Interviewer: The target is L-2,4-diaminobutyric acid acetyltransferase from Nocardia farcinica.

Target sequence: MSLQTLSTPTAEPVEEPRPVEAPWQVSDRIGTALLRAPQLGDAAEIWRIAKDSRVLDTNSSYAYLLWCRDFPGTTVVAEVDGRAVGFVIGYLRPESPDTVFVWQVAVSPTERGRGTGTALIQKLLDRVAPHGVTALETTISPDNPASIAMFAAVARRRGAQLTKQPLFDAGVFPDEHAPEDLYRIAPIAQEIR

Starting minibinder: DEEEITGKFYFNSPDGDEDDEENEITLNFKKDKYTAEELKKIKSLIEQYNALDDKTTEAGLDLMEQIADVVN

Co-folded model of the target and the binder:
């Protein structure tokens, strides 16, 4: 009876405030990896990549389900042969929405050495640029020099400035945790292609 | 220290500021955090980076990316 009511487009005017999954630059492949928007089915493999990381805090698997569902505009997945082999998750800072905060980025050991981590971050920046994002922030422990190198390379490739300042001293964590320094990449200009 | 491999990298343009030391970072790779194969690669890439006459070139940026890629 009501198949046409299922296709009434006026019932979805608010759906676009959330980032909408579109294949941006699907031609932005790195080797055999495709950089794409997340799907809900990616959460389990993303969780496993994070859990198997040597330096990332492990979040509950529920957090990755929420990111794939509710933050698709600030989540990028690297896929090889239908499986997630890398990811970046983040959000637009509520108090400074011109800034994307990168929470985690990780690449499966089988995909390392191919530039996938850097490419994930660059793709995220391309994905959020239409929303007026001109800065990236992340926190990095001094115990994670590879991530520091990765974000420094992103800044260099973009011609942007990378700055560092203390943010979370070890003493503010209730457990034993290295400090987390704030790294900021700004200004991020749109490149003319 | 033999417990770490250390590298210094420039992350802002050296020609954009007279204070080049403010534009560098020191990265310390603790040996017990990496496999022997990873450490060999990291050491080799740091040596190649240090040997560059001009680290502001594409070659310098490519080496920084390769170092990041060892574990990312």
């Amino acid at each position: 009876m009501s198949l046409q009511t299922l296709s009434t487009p006026t019932a979805e005017p608010v759906e676009e405030p959330r980032p909408v999954e579109a294949p941006w630059q699907v031609s932005d492949r790195i080797g055999t990896a495709l950089l794409r928007a997340p799907q809900l089915g990616d959460a389990a493999e993303i969780w496993r990549i994070a859990k198997d990381s040597r330096v990332l805090d492990t979040n509950s698997s529920y957090a990755y389900l929420l990111w794939c569902r509710d933050f698709p505009g600030t989540t990028v997945v690297a896929e090889v042969d239908g499986r997630a082999v890398g990811f970046v998750i983040g959000y637009l800072r509520p108090e400074s929405p011109d800034t994307v905060f990168v929470w985690q980025v990780a690449v499966s050991p089988t995909e390392r050495g191919r530039g996938t981590g850097t490419a994930l971050i660059q793709k995220l920046l391309d994905r959020v640029a239409p929303h007026g994002v001109t800065a990236l922030e992340t926190t990095i422990s001094p115990d994670n020099p590879a991530s520091i190198a990765m974000f420094a390379a992103v800044a260099r490739r973009r011609g942007a400035q990378l700055t560092k300042q203390p943010l979370f001293d070890a003493g503010v964590f209730p457990d034993e945790h290295a400090p987390e320094d704030l790294y900021r990449i700004a200004p991020i200009a749109q490149e003319i292609r | 220290d033999e417990e770490e491999i250390t590298g210094k990298f420039y992350f802002n343009s050296p020609d954009g500021d007279e204070d080049d030391e403010e534009n560098e970072i020191t990265l310390n790779f603790k040996k017990d955090k990496y496999t022997a194969e990873e450490l060999k690669k990291i050491k080799s890439l740091i040596e190649q980076y240090n040997a560059l006459d001009d680290k502001t070139t594409e070659a310098g940026l490519d080496l920084m990316e390769q170092i990041a890629d060892v574990v990312n």

Designer: Every structure here, and every gain, loss or lack of change in binding, is a computational estimate rather than a measurement.

Interviewer: Would you class F29L+K30Y, in the binder's second strand, as affinity-enhancing, affinity-reducing or neutral?

Designer: Strongly affinity-reducing, by prediction. Binder Phe29 rests against target Pro145, whereas leucine finds no lasting contact. Binder Lys30 gives up a salt bridge to target Asp143, its replacement lies against target Arg54, and the binder shifts position. Either swap could be responsible.

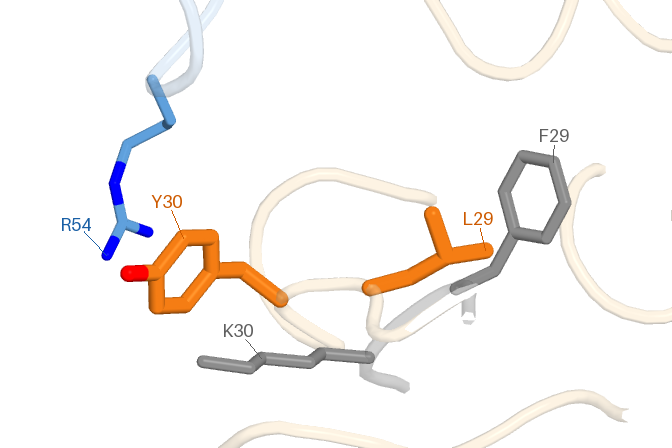
F29L and K30Y near target Arg54, with the old binder laid onto the new pose, old side chains gray, new ones orange and the target's blue. Dashes in these pictures mark polar contacts in a single prediction; only those that persist from model to model count as bonds in the text.

Interviewer: Which way does N28V+A68E shift affinity?

Designer: Downward; predicted affinity drops sharply. Binder position 28, in the second strand, only grazes the target either way. Ala68, in the binder's second helix, sits against target Ala149 and Met150, and glutamate stays there. A charge on that nonpolar patch is the likelier problem, though the pairing leaves that unproven.

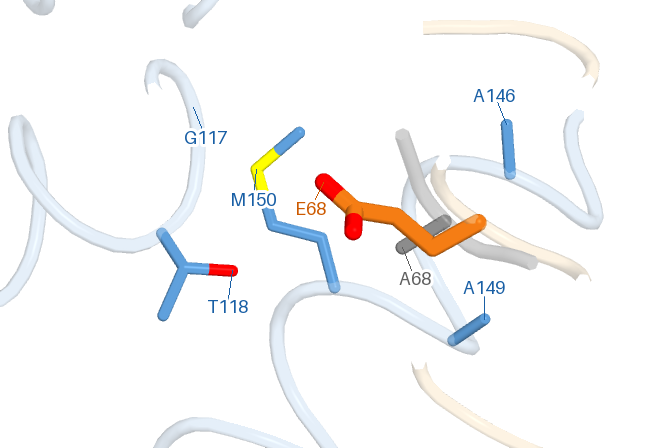
A68E among target Gly117, Thr118, Ala146, Ala149 and Met150.

Interviewer: If I drop I25W+E38Y, do I miss a better binder?

Designer: No, drop it; predicted binding declines steeply. In the baseline, the binder's strand residue Ile25 touches target Ile148, and Glu38 in its first helix pairs with target Arg54. Added bulk and lost charge might both matter, but this design cannot be placed reliably, so its contacts are unknown.

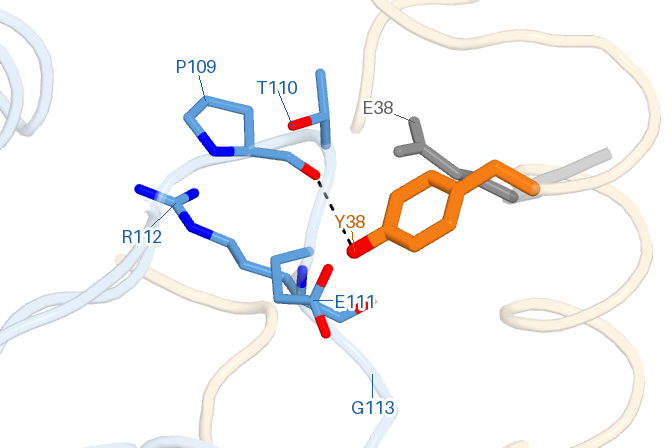
E38Y near target Pro109 through Gly113, with the old binder laid onto the new pose.

Interviewer: Would D62Q+E65D, in the second helix, hurt how the binder sticks?

Designer: Yes, it's predicted to hurt. Both original acids form salt bridges with target Arg157. The binder's new Asp65 keeps its bridge and adds a hydrogen bond to target Thr118, but neutral Gln62 hardly reaches the arginine. Poorer charge pairing is a plausible cause.

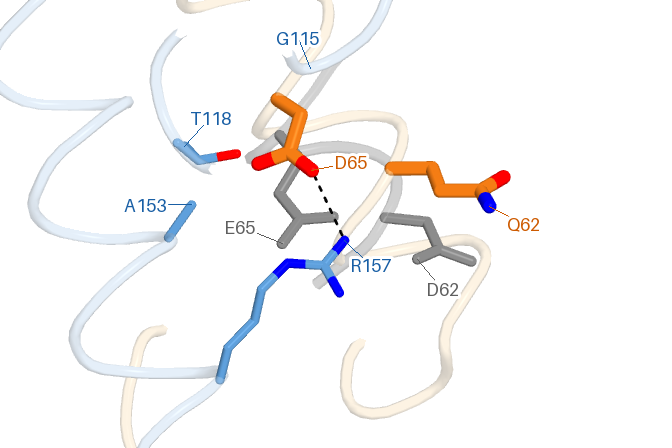
D62Q and E65D with target Gly115, Thr118, Ala153 and Arg157.

Interviewer: Is N12G+S13G, in the loop after the first strand, enhancing, reducing or neutral?

Designer: It's predicted to enhance affinity, and becomes the baseline. Binder Asn12 loses its contact with target Gln161 and its hydrogen bond to the Leu162 backbone, leaving a glycine that skims target Arg156. Binder position 13 stays unengaged, while Tyr10 now leans on that arginine. The glycines may let the loop settle more comfortably.

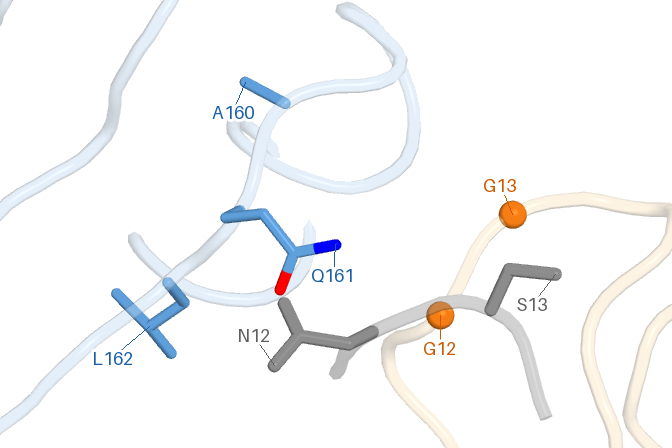
N12G and S13G beside target Ala160, Gln161 and Leu162.

Interviewer: Predict the direction for G12Y+K30Y.

Designer: Downward, with a large expected loss. Binder Tyr12 lies against target Arg156, but its neighbors Tyr10 and Phe11 lose their hold on that residue, perhaps crowded out. Binder Tyr30 also forfeits the salt bridge to target Asp143 without finding another partner.

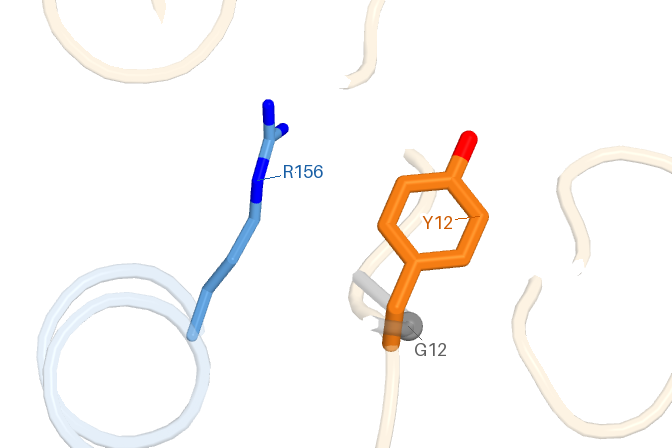
G12Y beside target Arg156.

Interviewer: Would leaving out F11W+G12E mean missing an improvement?

Designer: No, modelled binding declines. Binder Phe11 touches target Arg156 and Leu162, and tryptophan spreads further, even hydrogen-bonding to the target's Ala152 backbone. Yet binder Glu12 only brushes the arginine, and Tyr10 loses its contacts there. A wider footprint for one loop residue may come at its neighbors' expense.

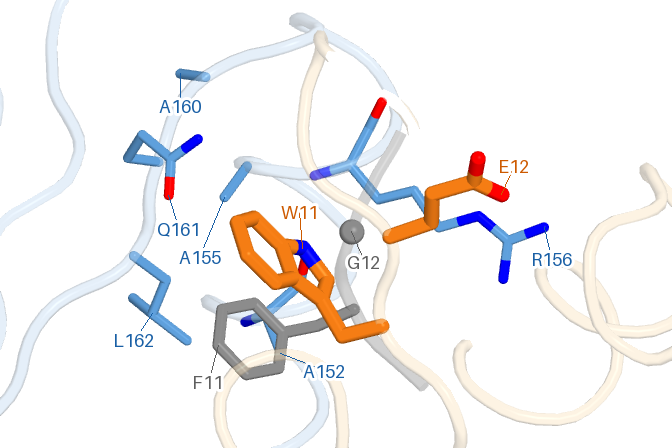
F11W and G12E with target Ala152, Ala155, Arg156 and Ala160 through Leu162.

Interviewer: Would E58W+M64W, in the second helix, hurt binding?

Designer: Yes, it's predicted to hurt badly. Replacing binder Glu58 removes a salt bridge to target Arg157. Binder Trp64 keeps methionine's contact with target Ala152 and reaches Arg156, but binder Leu61 comes away from target Ala153. Lost charge and crowding could both contribute.

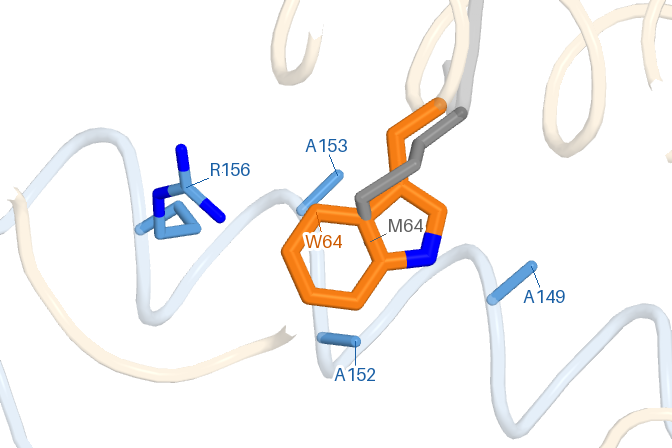
M64W against target Ala149, Ala152, Ala153 and Arg156.

Interviewer: How would you classify the loop swaps K33Y+T56K?

Designer: As affinity-reducing in the predictions. Binder Lys33 and Thr56 make backbone hydrogen bonds to target Arg54 and Arg156 respectively, and both disappear. The tyrosine rests on target Arg54 and Val55 instead, while the new lysine puts a positive charge near Arg156, which may repel it.

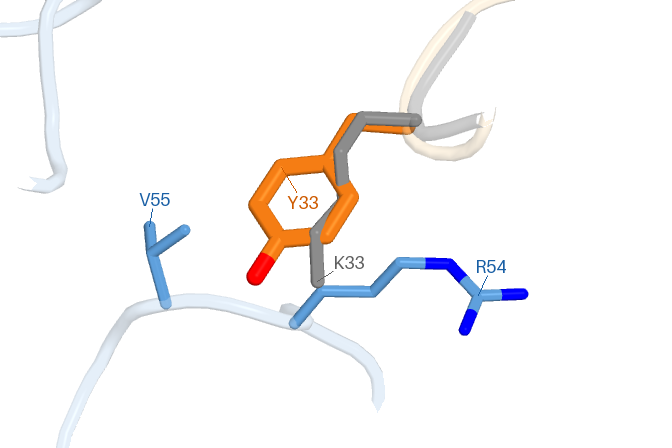
K33Y near target Arg54 and Val55, with the old binder laid onto the new pose.

Interviewer: Which way does T56E move affinity?

Designer: Downward; affinity likely drops. An acid might seem suited to target Arg156, but this glutamate scarcely meets it, and the backbone hydrogen bond goes. Binder Tyr10 also stops packing against that arginine. Opposite charges apparently need suitable geometry too.

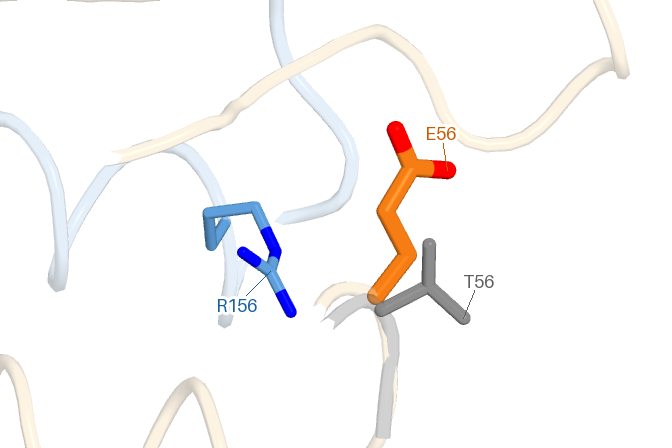
T56E beside target Arg156.

Interviewer: If I drop I25Q, do I miss a better binder?

Designer: Yes, keep it; it's predicted to bind slightly better and becomes the baseline. Where isoleucine presses on target Ile148, glutamine lightly touches Ile148, Lys164 and Tyr183. Binder Phe11 gains contact with target Ile148 and Ala152, and binder Phe29 with target Ala146. The amide may suit this partly polar edge while letting the rings settle.

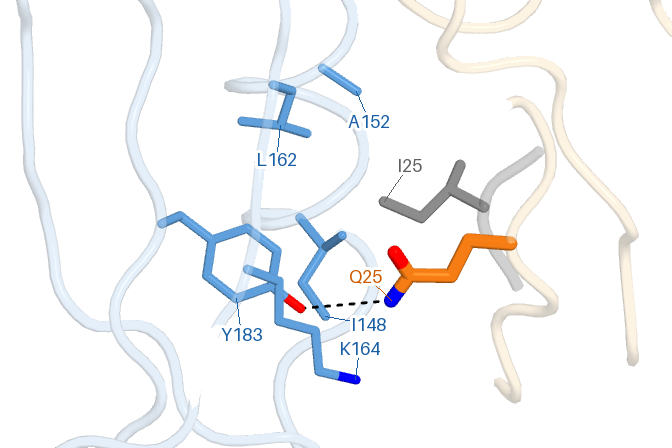
I25Q among target Ile148, Ala152, Leu162, Lys164 and Tyr183.

Interviewer: Would F29T+V70Y weaken the binder's grip?

Designer: Yes, severely, according to the prediction. Threonine removes the ring covering target Pro145 and Ala146, while tyrosine enlarges a second-helix residue that only grazes target Arg112. No reliable bound arrangement emerges, so I can suspect the missing ring but cannot describe new contacts.

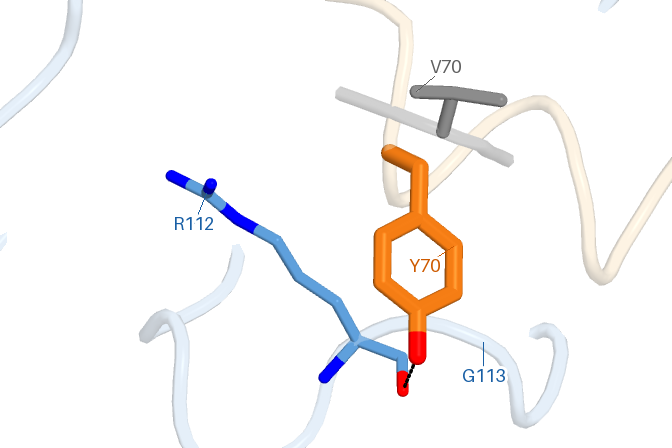
V70Y near target Arg112 and Gly113.

Interviewer: Is L27Y+Y34L enhancing, reducing or neutral?

Designer: Reducing, by a large computed margin. Leu27, in the binder's second strand, fits against target Pro145, Ile148 and Ala149; tyrosine keeps only the proline. The loop swap at binder position 34 loses just a glancing contact with that proline. I suspect tyrosine is too long or polar for the patch, though neither swap is isolated.

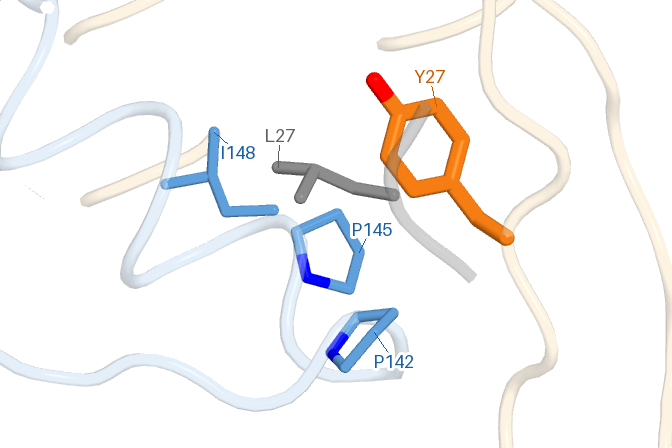
L27Y near target Pro142, Pro145 and Ile148, with the old binder laid onto the new pose.

Interviewer: Predict the direction for F29L alone.

Designer: Downward; expected affinity falls a long way. Leucine hardly reaches target Pro145 and loses Ala146. The binder shifts, and its Leu27 and Phe11 leave target Ile148 and Leu162 respectively. Since leucine is also hydrophobic, the broad, flat ring seems to be what holds the binder in register. Aromatic faces often stack well on proline.

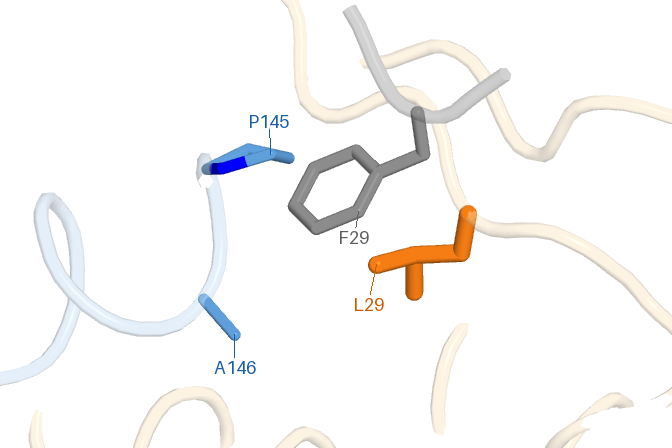
F29L beside target Pro145 and Ala146.

Interviewer: Would skipping N72W, at the binder's C-terminus, mean missing an improvement?

Designer: No, predicted binding declines. Asparagine touches target Met150 and hydrogen-bonds to the Ala146 backbone. Tryptophan trades that bond for others to target Gly117 and Ser147 and packs more widely. Elsewhere, binder Phe11 leaves target Leu162 and binder Phe29 leaves target Ala146, which may outweigh the local gains.

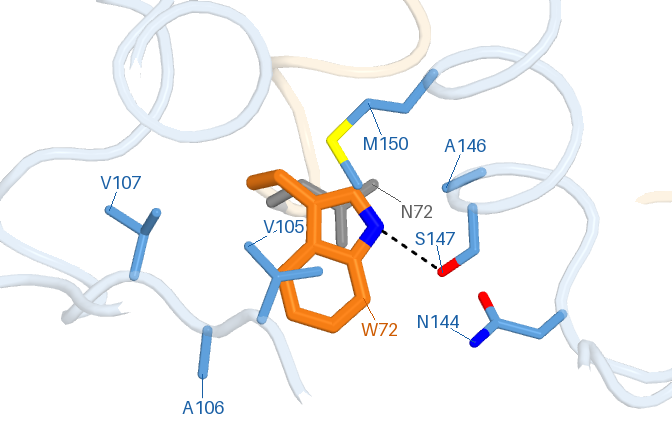
N72W among target residues including Ala106, Ala146, Ser147 and Met150.

Interviewer: Would G12Y+F29V hurt?

Designer: Yes, it's predicted to hurt greatly. Binder Tyr12 merely skims target Arg156, as glycine does, while valine loses target Pro145 and Ala146 and the binder moves. The resemblance to F29L points toward the lost ring, although the tyrosine may contribute.

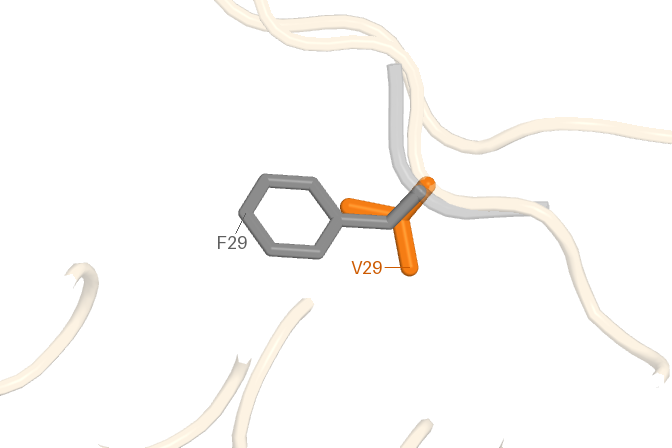
F29V, with the old binder laid onto the new pose and no target residue close enough to draw.

Interviewer: How would you classify T56D?

Designer: Neutral, by prediction, so the baseline keeps threonine. Aspartate exchanges the backbone hydrogen bond to target Arg156 for a salt bridge, while binder Met64 loses contact with that arginine. It looks like an even trade, with the shorter acid perhaps placing its charge better than glutamate does.

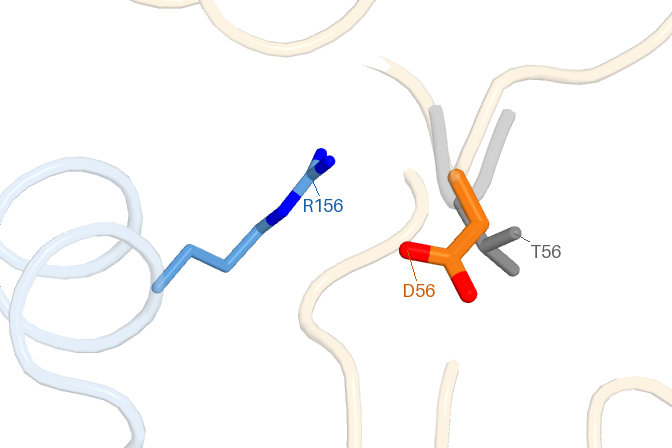
T56D beside target Arg156.

Interviewer: Which way does D15G+L61E shift affinity?

Designer: Upward; affinity likely rises slightly, and this becomes the baseline. In the binder's second helix, Glu61 gives up leucine's contact with target Ala153 but still lies along Arg156 and Arg157, adding a salt bridge to the latter. Binder loop position 15 has no lasting contact either way, yet nearby Phe11 and Gly12 gain backbone hydrogen bonds to target Leu162 and Arg156. Charge pairing, loop freedom or both could explain it.

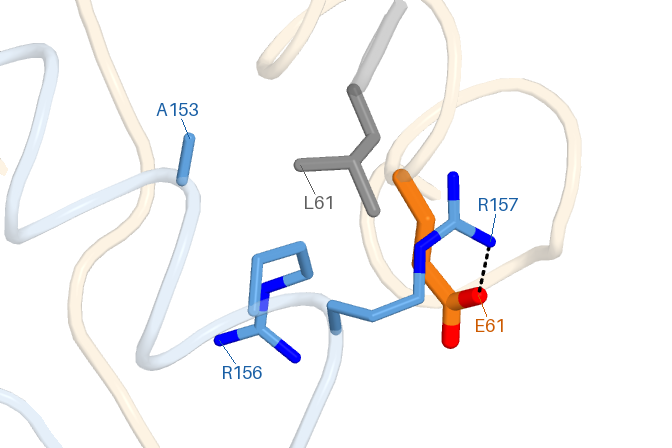
L61E with target Ala153, Arg156 and Arg157.

Interviewer: If I drop N28S+E65D, do I miss a better binder?

Designer: No, computed binding declines. Binder position 28 still grazes target Pro145, and binder Asp65 still pairs with target Arg157, so the local contacts don't explain it. Binder Ala68 does lose target Ala149, perhaps because the shorter acid tugs the helix, but E65D never appears alone.

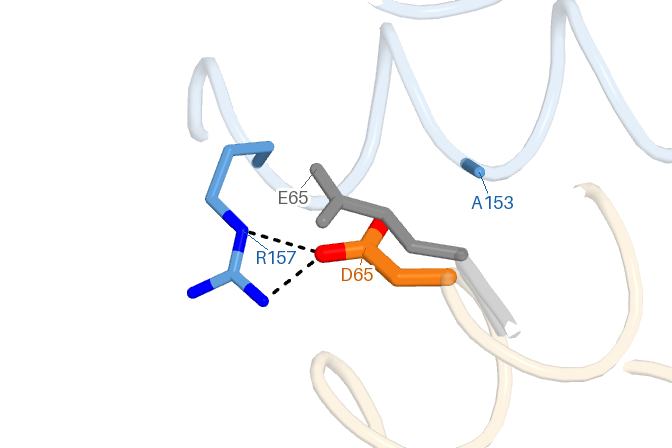
E65D with target Ala153 and Arg157.

Interviewer: Which design comes out best overall?

Designer: The one carrying N12G+S13G+D15G+I25Q+L61E, which is predicted to bind far better than the start and has a confidently modelled interface.

Its sequence: DEEEITGKFYFGGPGGDEDDEENEQTLNFKKDKYTAEELKKIKSLIEQYNALDDKTTEAGEDLMEQIADVVN

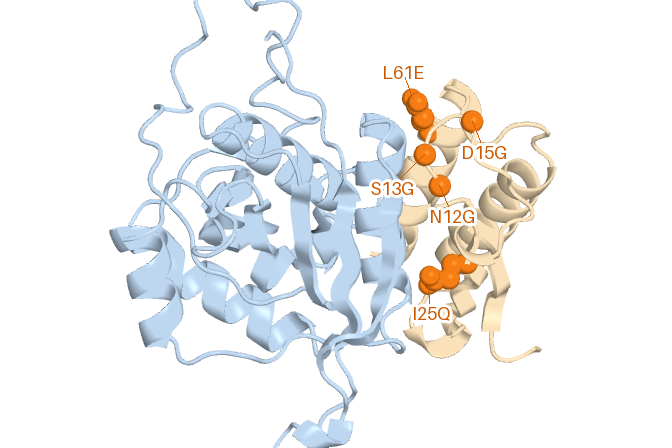
The whole final complex, with the target pale blue, the binder pale orange and side chains that differ from the start as orange spheres.

Interviewer: So what does this target want from a binder?

Designer: The predictions favor closely fitted nonpolar side chains along the target helix from Pro145 to Ala153. The clearest case is binder Phe29 on target Pro145, supported by the binder's Leu27, Phe11, Met64 and Ala68. Beside them, they favor acids at binder positions 61, 62 and 65 around target Arg157, apparently with glutamate's reach at 65.

At the edges, they favor a glycine-rich binder loop whose backbone can bond to target Arg156 and Leu162. Polar side chains complete the rim: binder Gln25 bonds to target Tyr183, and binder Asp69 and Asn72 to the target backbone at Gly115 and Ala146.

They argue against shrinking binder Phe29 and, less certainly because those swaps come paired, against a charge at 68, tyrosine at 27 or lysine at 56. They also discourage adding bulk just to gain contact: every design here that introduces tryptophan or tyrosine is predicted to bind worse.